User: The target is a peptidase inhibitor I78 family protein from Paracoccus.

Target sequence: MQKFNRATAFALPGLLLTLAACATTNYTVSSQSCDLRRHQALVGQNVGGITLPPTLRRQEVPFGSSPSMANDPSRLTMFVDVKGWIVQVACG

The starting design is a 91-residue minibinder: SNHDHDYLARHLMQMTPESIDRLMRGKAQDYKDEIENAKGERDRARKEREFREFHRDLKDFYRKHARTRSQKRKLRLAIRIFKRLMKKTIG

Predicted starting complex, target first:
Amino acid sequence: MQKFNRATAFALPGLLLTLAACATTNYTVSSQSCDLRRHQALVGQNVGGITLPPTLRRQEVPFGSSPSMANDPSRLTMFVDVKGWIVQVACG
Amino acid sequence: SNHDHDYLARHLMQMTPESIDRLMRGKAQDYKDEIENAKGERDRARKEREFREFHRDLKDFYRKHARTRSQKRKLRLAIRIFKRLMKKTIG
């Protein structure tokens, strides 16, 4: 049986994981399903400047494209211009 | 193209005044940013012309397509807000 006397004094690994800043998500509209009254607040905003819940089903319909108007009243449809400005919303 | 300007103007006739204000401020800010990021005098002049073209296209749409009192009121509001912001940026 070998006996080794190891004197290793290593600094503890620096905790590289600083607590991330609290990921408090401020949704532009917090509804998790399409709500035409509440989602009207998106009109006149840019799609790049809004934050919506990830559970919200949605589609963006740019200028020159046709919407998929499947029968899903919980899905938000956002009609946008060529620069991403929201000009209309609908549920469907 | 002028088609995308007509698309936006059709929607303006159906917006609330609050949404019209937000959209016109956003569009004007886009043109302002383009001008500020222009690469040289000729590029800046082109971007300033594009800014003025959008204003002109809103006015042309008003003349051609606004029919009801509500439609006229909404488009006049959009044109007024956009013109004010455009003149603040390019005179």

Where does it sit on the target?

Model: Its first two helices and their connecting loop lie across target strands bearing Asp81, Trp85 and Val87, and loops bearing Val43, Gly44 and Phe63. Every structure and outcome here is computed, not measured.

User: Does lysine in place of the binder's Arg22 strengthen or weaken the complex?

Model: It is predicted to weaken it greatly. Arg22, on helix 2, hydrogen-bonds to the target backbone at Ala41 and Val43 and rests against Gly44. With lysine, no reliable binding arrangement emerges. The charge is unchanged, so arginine's branched array of hydrogen-bond donors probably matters. The start remains the running best.

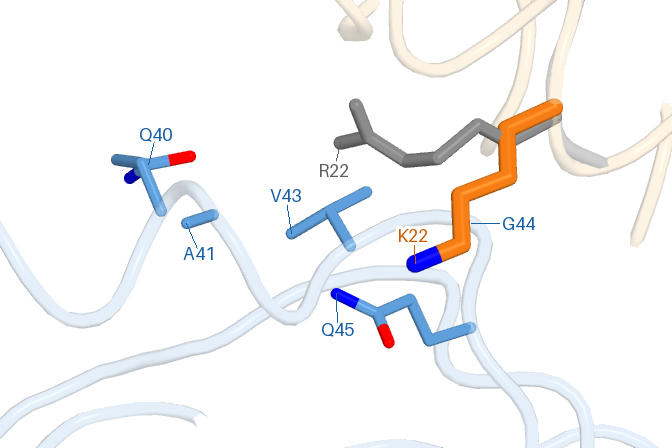
Lysine (orange) in place of Arg22 (gray), overlaid on the earlier pose, with target residues including Ala41, Val43 and Gly44 in blue. The close-ups each come from a single predicted structure, whose polar contacts are dashed; the text counts only contacts that most of the models share.

User: Is the variant with glutamine in place of Ser19 better, worse or tied?

Model: Far better, by prediction. On helix 2, serine touches the target's Val43 and hydrogen-bonds to its backbone. Glutamine still touches Val43 but bonds instead to both the backbone and side chain of target Gln40, plausibly thanks to its longer reach. Elsewhere, binder Asp4 gains a bond to the target's Val82 backbone, and binder Arg22 and Leu23 gain packing. This becomes the running best.

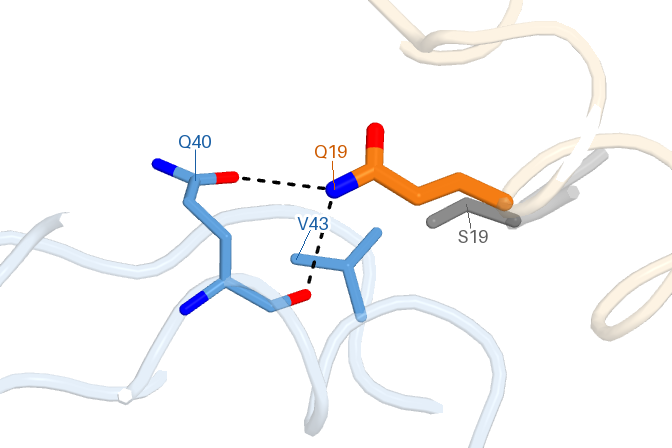
Glutamine in place of Ser19, with target Gln40 and Val43.

User: How do leucine in place of His11 and valine in place of Met15 rate together?

Model: Most likely very harmful to predicted binding. In the running best, His11 on helix 1 lies against the target's Val87 and hydrogen-bonds to Gln88, while the loop's Met15 spans target Val43 and Val87. The variant cannot be placed with confidence, and either replacement could be responsible.

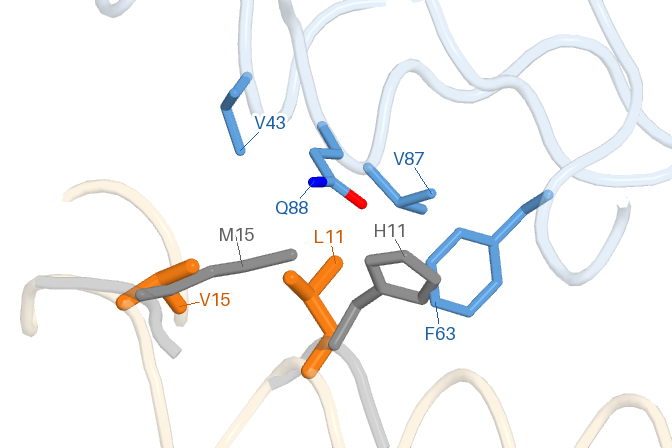
Leucine in place of His11 and valine in place of Met15, with target Val43, Phe63, Val87 and Gln88.

User: Does asparagine in place of His11 strengthen or weaken the complex?

Model: It weakens the modelled complex. Asparagine keeps the contact with target Val87 but loses both the packing and the hydrogen bond with Gln88. Though polar, it may be too short to reach.

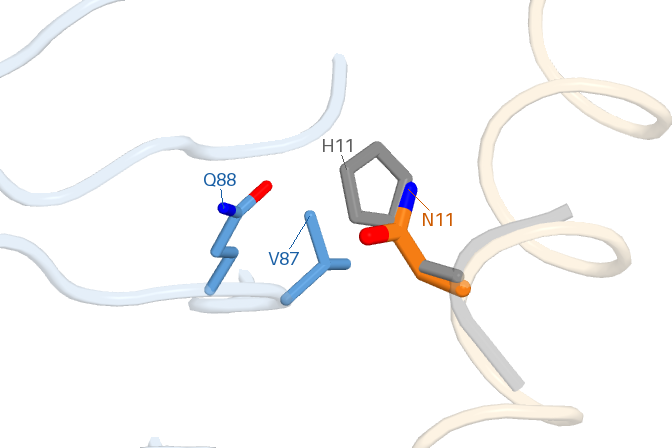
Asparagine in place of His11, with target Val87 and Gln88.

User: Better, worse or tied: aspartate in place of His3, with asparagine in place of Gln19?

Model: Far worse, as computed. Position 3, on helix 1, touches the target's Phe63 either way. Asparagine, one carbon shorter than glutamine, stays against target Val43 but loses the bonds to Gln40. That loss is a plausible cause, though the new charge at position 3 may contribute.

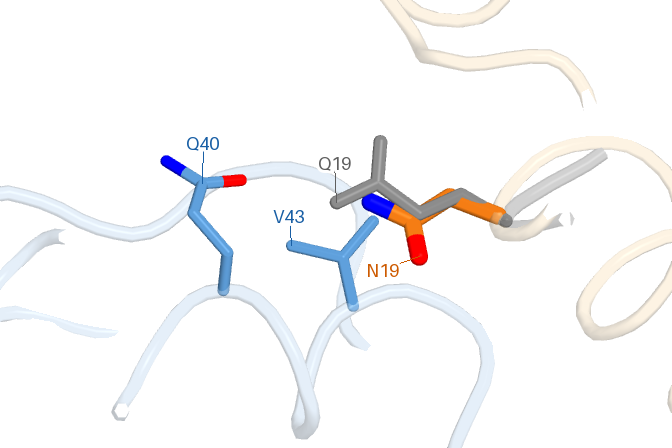
Asparagine in place of Gln19, with target Gln40 and Val43.

User: Rate valine in place of Leu23 together with isoleucine in place of Gly26.

Model: Very harmful, the prediction suggests. On helix 2, Leu23 nestles against the target's Gly44 and Trp85, while Gly26 only grazes Trp85. The variant has no dependable placement. Valine may fall short or isoleucine may crowd the ring, but their effects cannot be separated.

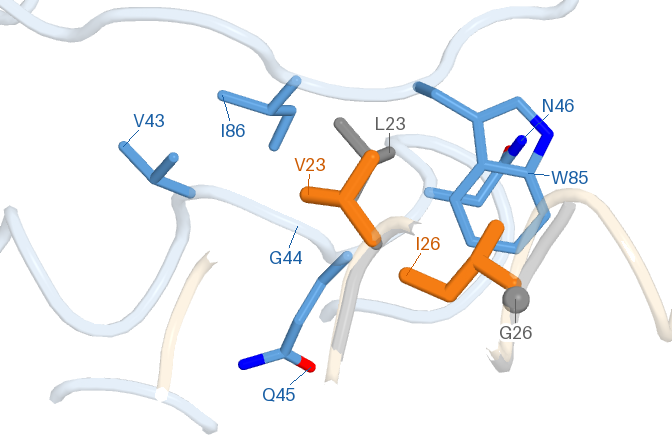
Valine in place of Leu23 and isoleucine in place of Gly26, overlaid on the earlier pose near target Gly44 and Trp85.

User: Does tyrosine in place of Leu23 make the complex stronger or weaker?

Model: Much weaker, in the prediction. Tyrosine keeps leucine's contacts, reaches target Val87 and hydrogen-bonds to Asp81. However, binder Leu8 leaves Asp81, and binder Asp4 loses its bond to target Val82. The larger ring may win its contacts by displacing helix 1.

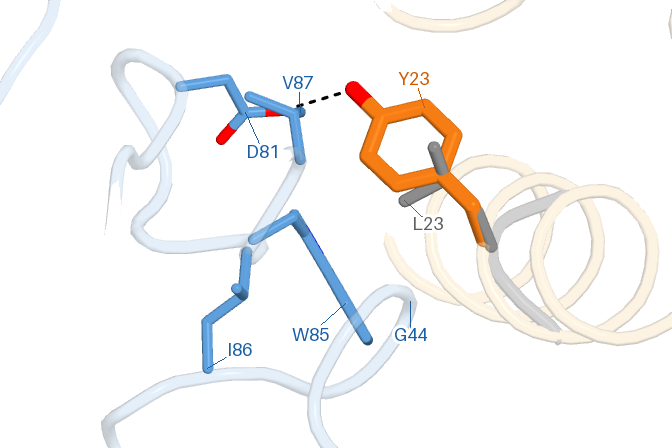
Tyrosine in place of Leu23, with target Gly44, Asp81, Trp85 and Val87.

User: Is alanine in place of Gly26 better, worse or a tie?

Model: It is predicted to be far worse. The added methyl meets the target's Trp85, and elsewhere new contacts form with target Asp81 and Lys83. But binder Leu8 loses Asp81, and binder Arg22 stops resting on target Gly44 and Gln45. Even a small side chain here seems to shift how the binder sits.

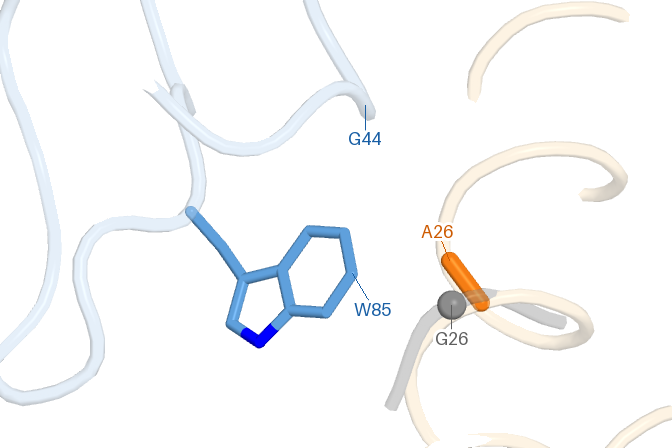
Alanine in place of Gly26, with target Gly44 and Trp85.

User: How do you rate methionine in place of Leu8 plus tyrosine in place of Lys27?

Model: Probably harmful to modelled binding. Leu8, on helix 1, rests on the target's Asp81, which methionine only brushes. Lys27, on helix 2, forms a salt bridge with Asp81 and lies against Trp85. Tyrosine keeps both target partners but offers a neutral hydrogen bond. Losing the charge pair could hurt, as could the looser packing at position 8.

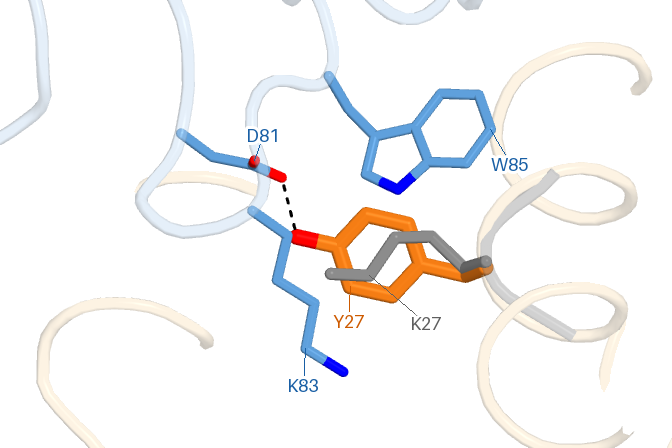
Tyrosine in place of Lys27, with target Asp81, Lys83 and Trp85.

User: Does proline in place of His3 strengthen or weaken the complex?

Model: It strengthens the predicted complex. Both residues lean on the target's Phe63, so the contacts don't explain the gain, although proline often suits the start of a helix. The running best now carries Pro3 and Gln19.

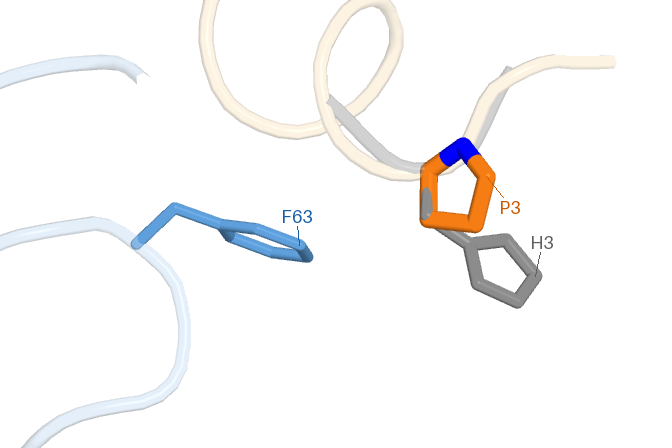
Proline in place of His3, with target Phe63.

User: Better, worse or tied for alanine in place of Glu34?

Model: Far worse, by prediction. Glu34, on helix 2, forms a salt bridge with the target's Lys83. Alanine cannot, and the variant finds no convincing fit, which suggests that this charge pair helps anchor the helix.

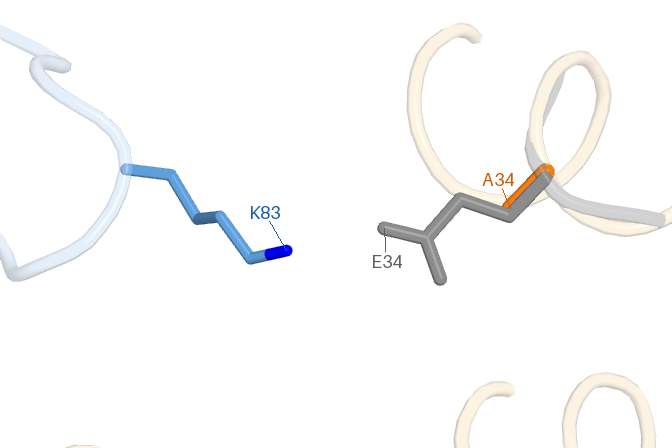
Alanine in place of Glu34, overlaid on the earlier pose near target Lys83.

User: Rate glutamate in place of Arg22 combined with asparagine in place of Asp30.

Model: The pair is expected to be very harmful. Arg22 donates hydrogen bonds to the target backbone, and Asp30, further along helix 2, touches and hydrogen-bonds to target Trp85. The variant's placement is uncertain. Charged glutamate cannot donate arginine's bonds, but asparagine may share the blame.

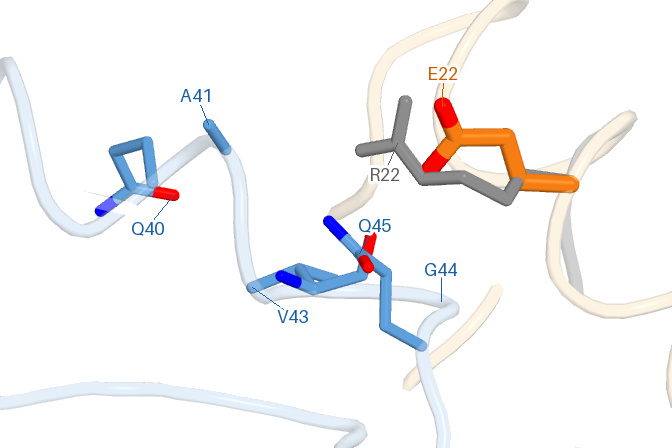
Glutamate in place of Arg22, overlaid on the earlier pose near target Ala41, Val43 and Gly44.

User: Do lysine in place of Asp4 and valine in place of Arg22 strengthen or weaken the complex?

Model: They weaken it sharply, as modelled. Asp4, on helix 1, bonds to the target's Val82 backbone but sits near the like-charged Asp81. Lysine might suit that charge, yet no trustworthy arrangement appears. Valine cannot make Arg22's bonds, which fits the other replacements there, though lysine's own effect is unknown.

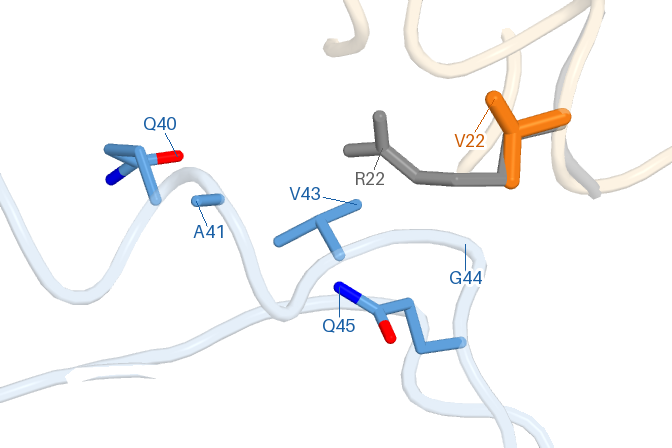
Valine in place of Arg22, overlaid on the earlier pose near target Ala41, Val43 and Gly44.

User: Is the variant with tyrosine in place of Pro3 and leucine in place of Lys27 better, worse or tied?

Model: Far worse, in the prediction. Pro3 touches the target's Phe63 and Lys27 pairs with its Asp81, whereas the variant has no clear position on the target. Leucine cannot form that salt bridge, a plausible cost, but tyrosine may also matter.

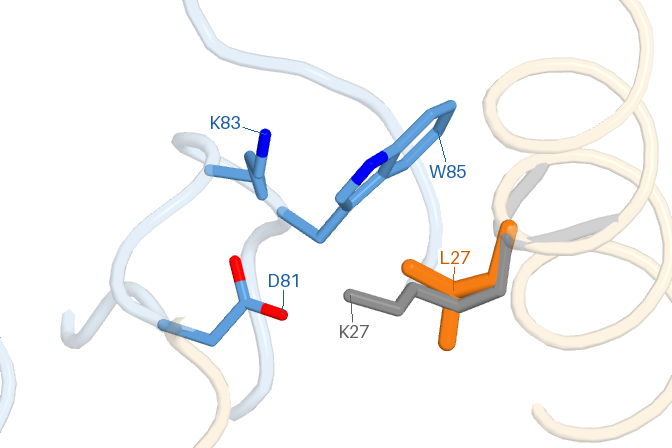
Leucine in place of Lys27, overlaid on the earlier pose near target Asp81, Lys83 and Trp85.

User: How does histidine in place of Asp4 rate?

Model: Most likely neutral for predicted binding. Histidine lies against the target's Phe63 and Val82 and removes the like charge near Asp81, but gives up the backbone bond to Val82. These effects may cancel. The running best keeps Asp4.

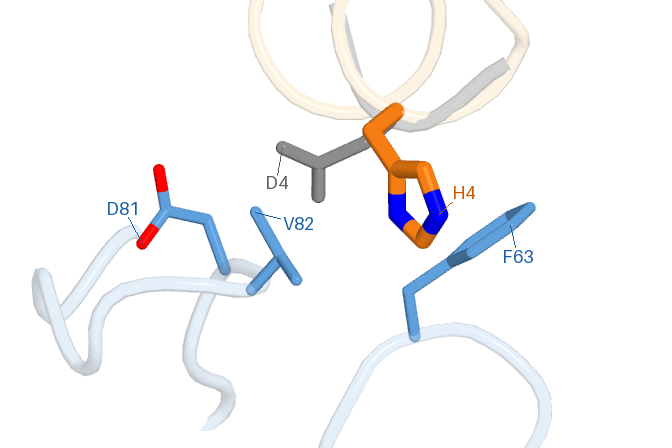
Histidine in place of Asp4, with target Phe63, Asp81 and Val82.

User: Does aspartate in place of Tyr7 strengthen or weaken the complex?

Model: It is predicted to weaken it greatly. Tyr7, on helix 1, bridges the target's Phe63 and Val87, while aspartate reaches only Phe63. Binder Pro3 also slips off Phe63, and binder Asp4 loses its bond to target Val82. A short, charged side chain probably suits this nonpolar patch poorly.

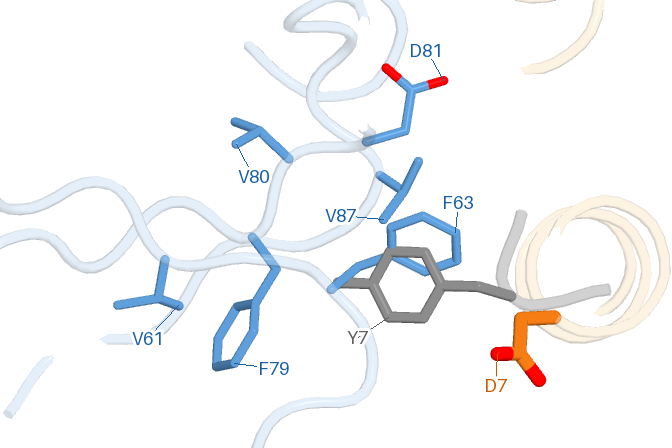
Aspartate in place of Tyr7, with target Phe63, Asp81 and Val87.

User: Better, worse or tied: glutamine in place of Asp4, with valine in place of Leu8?

Model: Better, as computed. Glutamine makes the same trade as histidine, touching target Phe63 and Val82 without the like charge or the backbone bond. Valine keeps leucine's contact with target Asp81, while binder Pro3 eases off Phe63. Since histidine only ties, charge relief may not be the whole story, and neither replacement can take sole credit. Both join the running best.

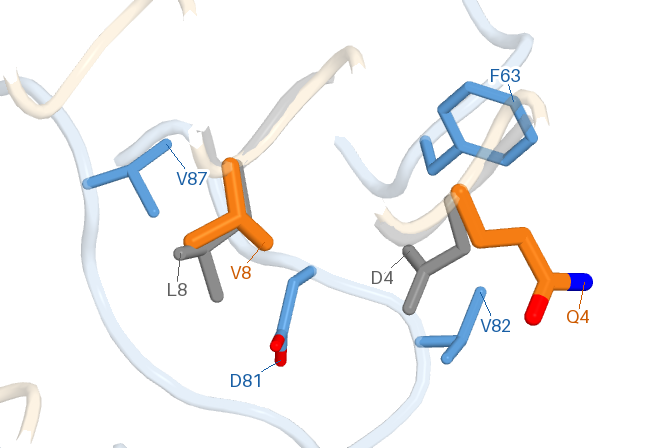
Glutamine in place of Asp4 and valine in place of Leu8, with target Phe63, Asp81, Val82 and Val87.

User: Rate alanine in place of Pro3.

Model: Probably neutral for modelled binding. Proline now only skims the target's Phe63, as does alanine, so there may be little contact to lose. The running best keeps Pro3.

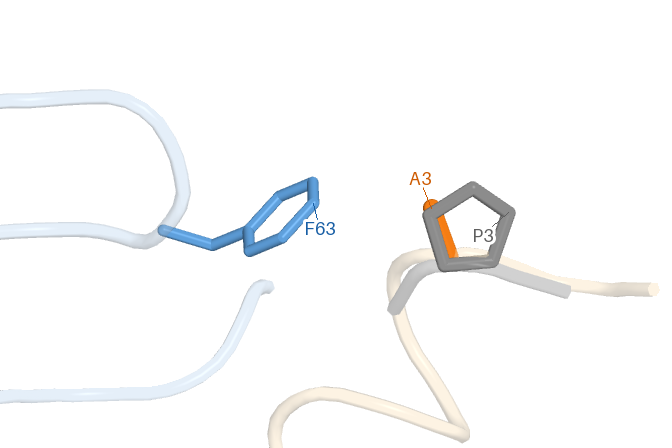
Alanine in place of Pro3, with target Phe63.

User: Which design is best overall?

Model: The one carrying Pro3, Gln4, Val8 and Gln19. It is predicted to bind far better than the start, with a confidently modelled interface.

Its sequence: SNPQHDYVARHLMQMTPEQIDRLMRGKAQDYKDEIENAKGERDRARKEREFREFHRDLKDFYRKHARTRSQKRKLRLAIRIFKRLMKKTIG

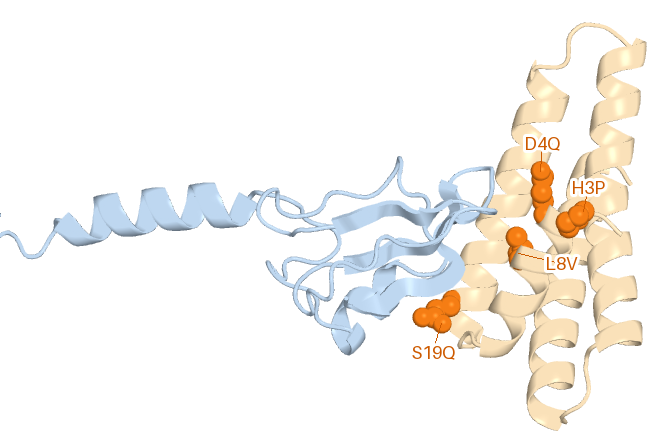
The whole final complex, with the target pale blue, the binder pale orange and the side chains that differ from the start as orange spheres.

User: What does this target want from a binder?

Model: On helix 2, the predictions favor long hydrogen-bonding side chains: Gln19 for the target's Gln40, and Arg22 for its backbone at Ala41 and Val43. They also favor complementary charges, with Lys27 facing target Asp81 and Glu34 facing target Lys83. Binder Leu23 and Asp30 rest against target Trp85, while Gly26 seems to leave it room.

On helix 1, they favor aromatic Tyr7 across target Phe63 and Val87, and His11 reaching target Gln88, with the loop's nonpolar Met15 spanning target Val43 and Val87. Binder positions 3 and 4 allow more variety, and Gln4 with Val8 is favored as a pair.

They argue against replacing Arg22, even with lysine, shortening binder residues 7, 11 or 19, removing either salt bridge, or adding bulk at 23 or 26, even when that bulk brings new contacts.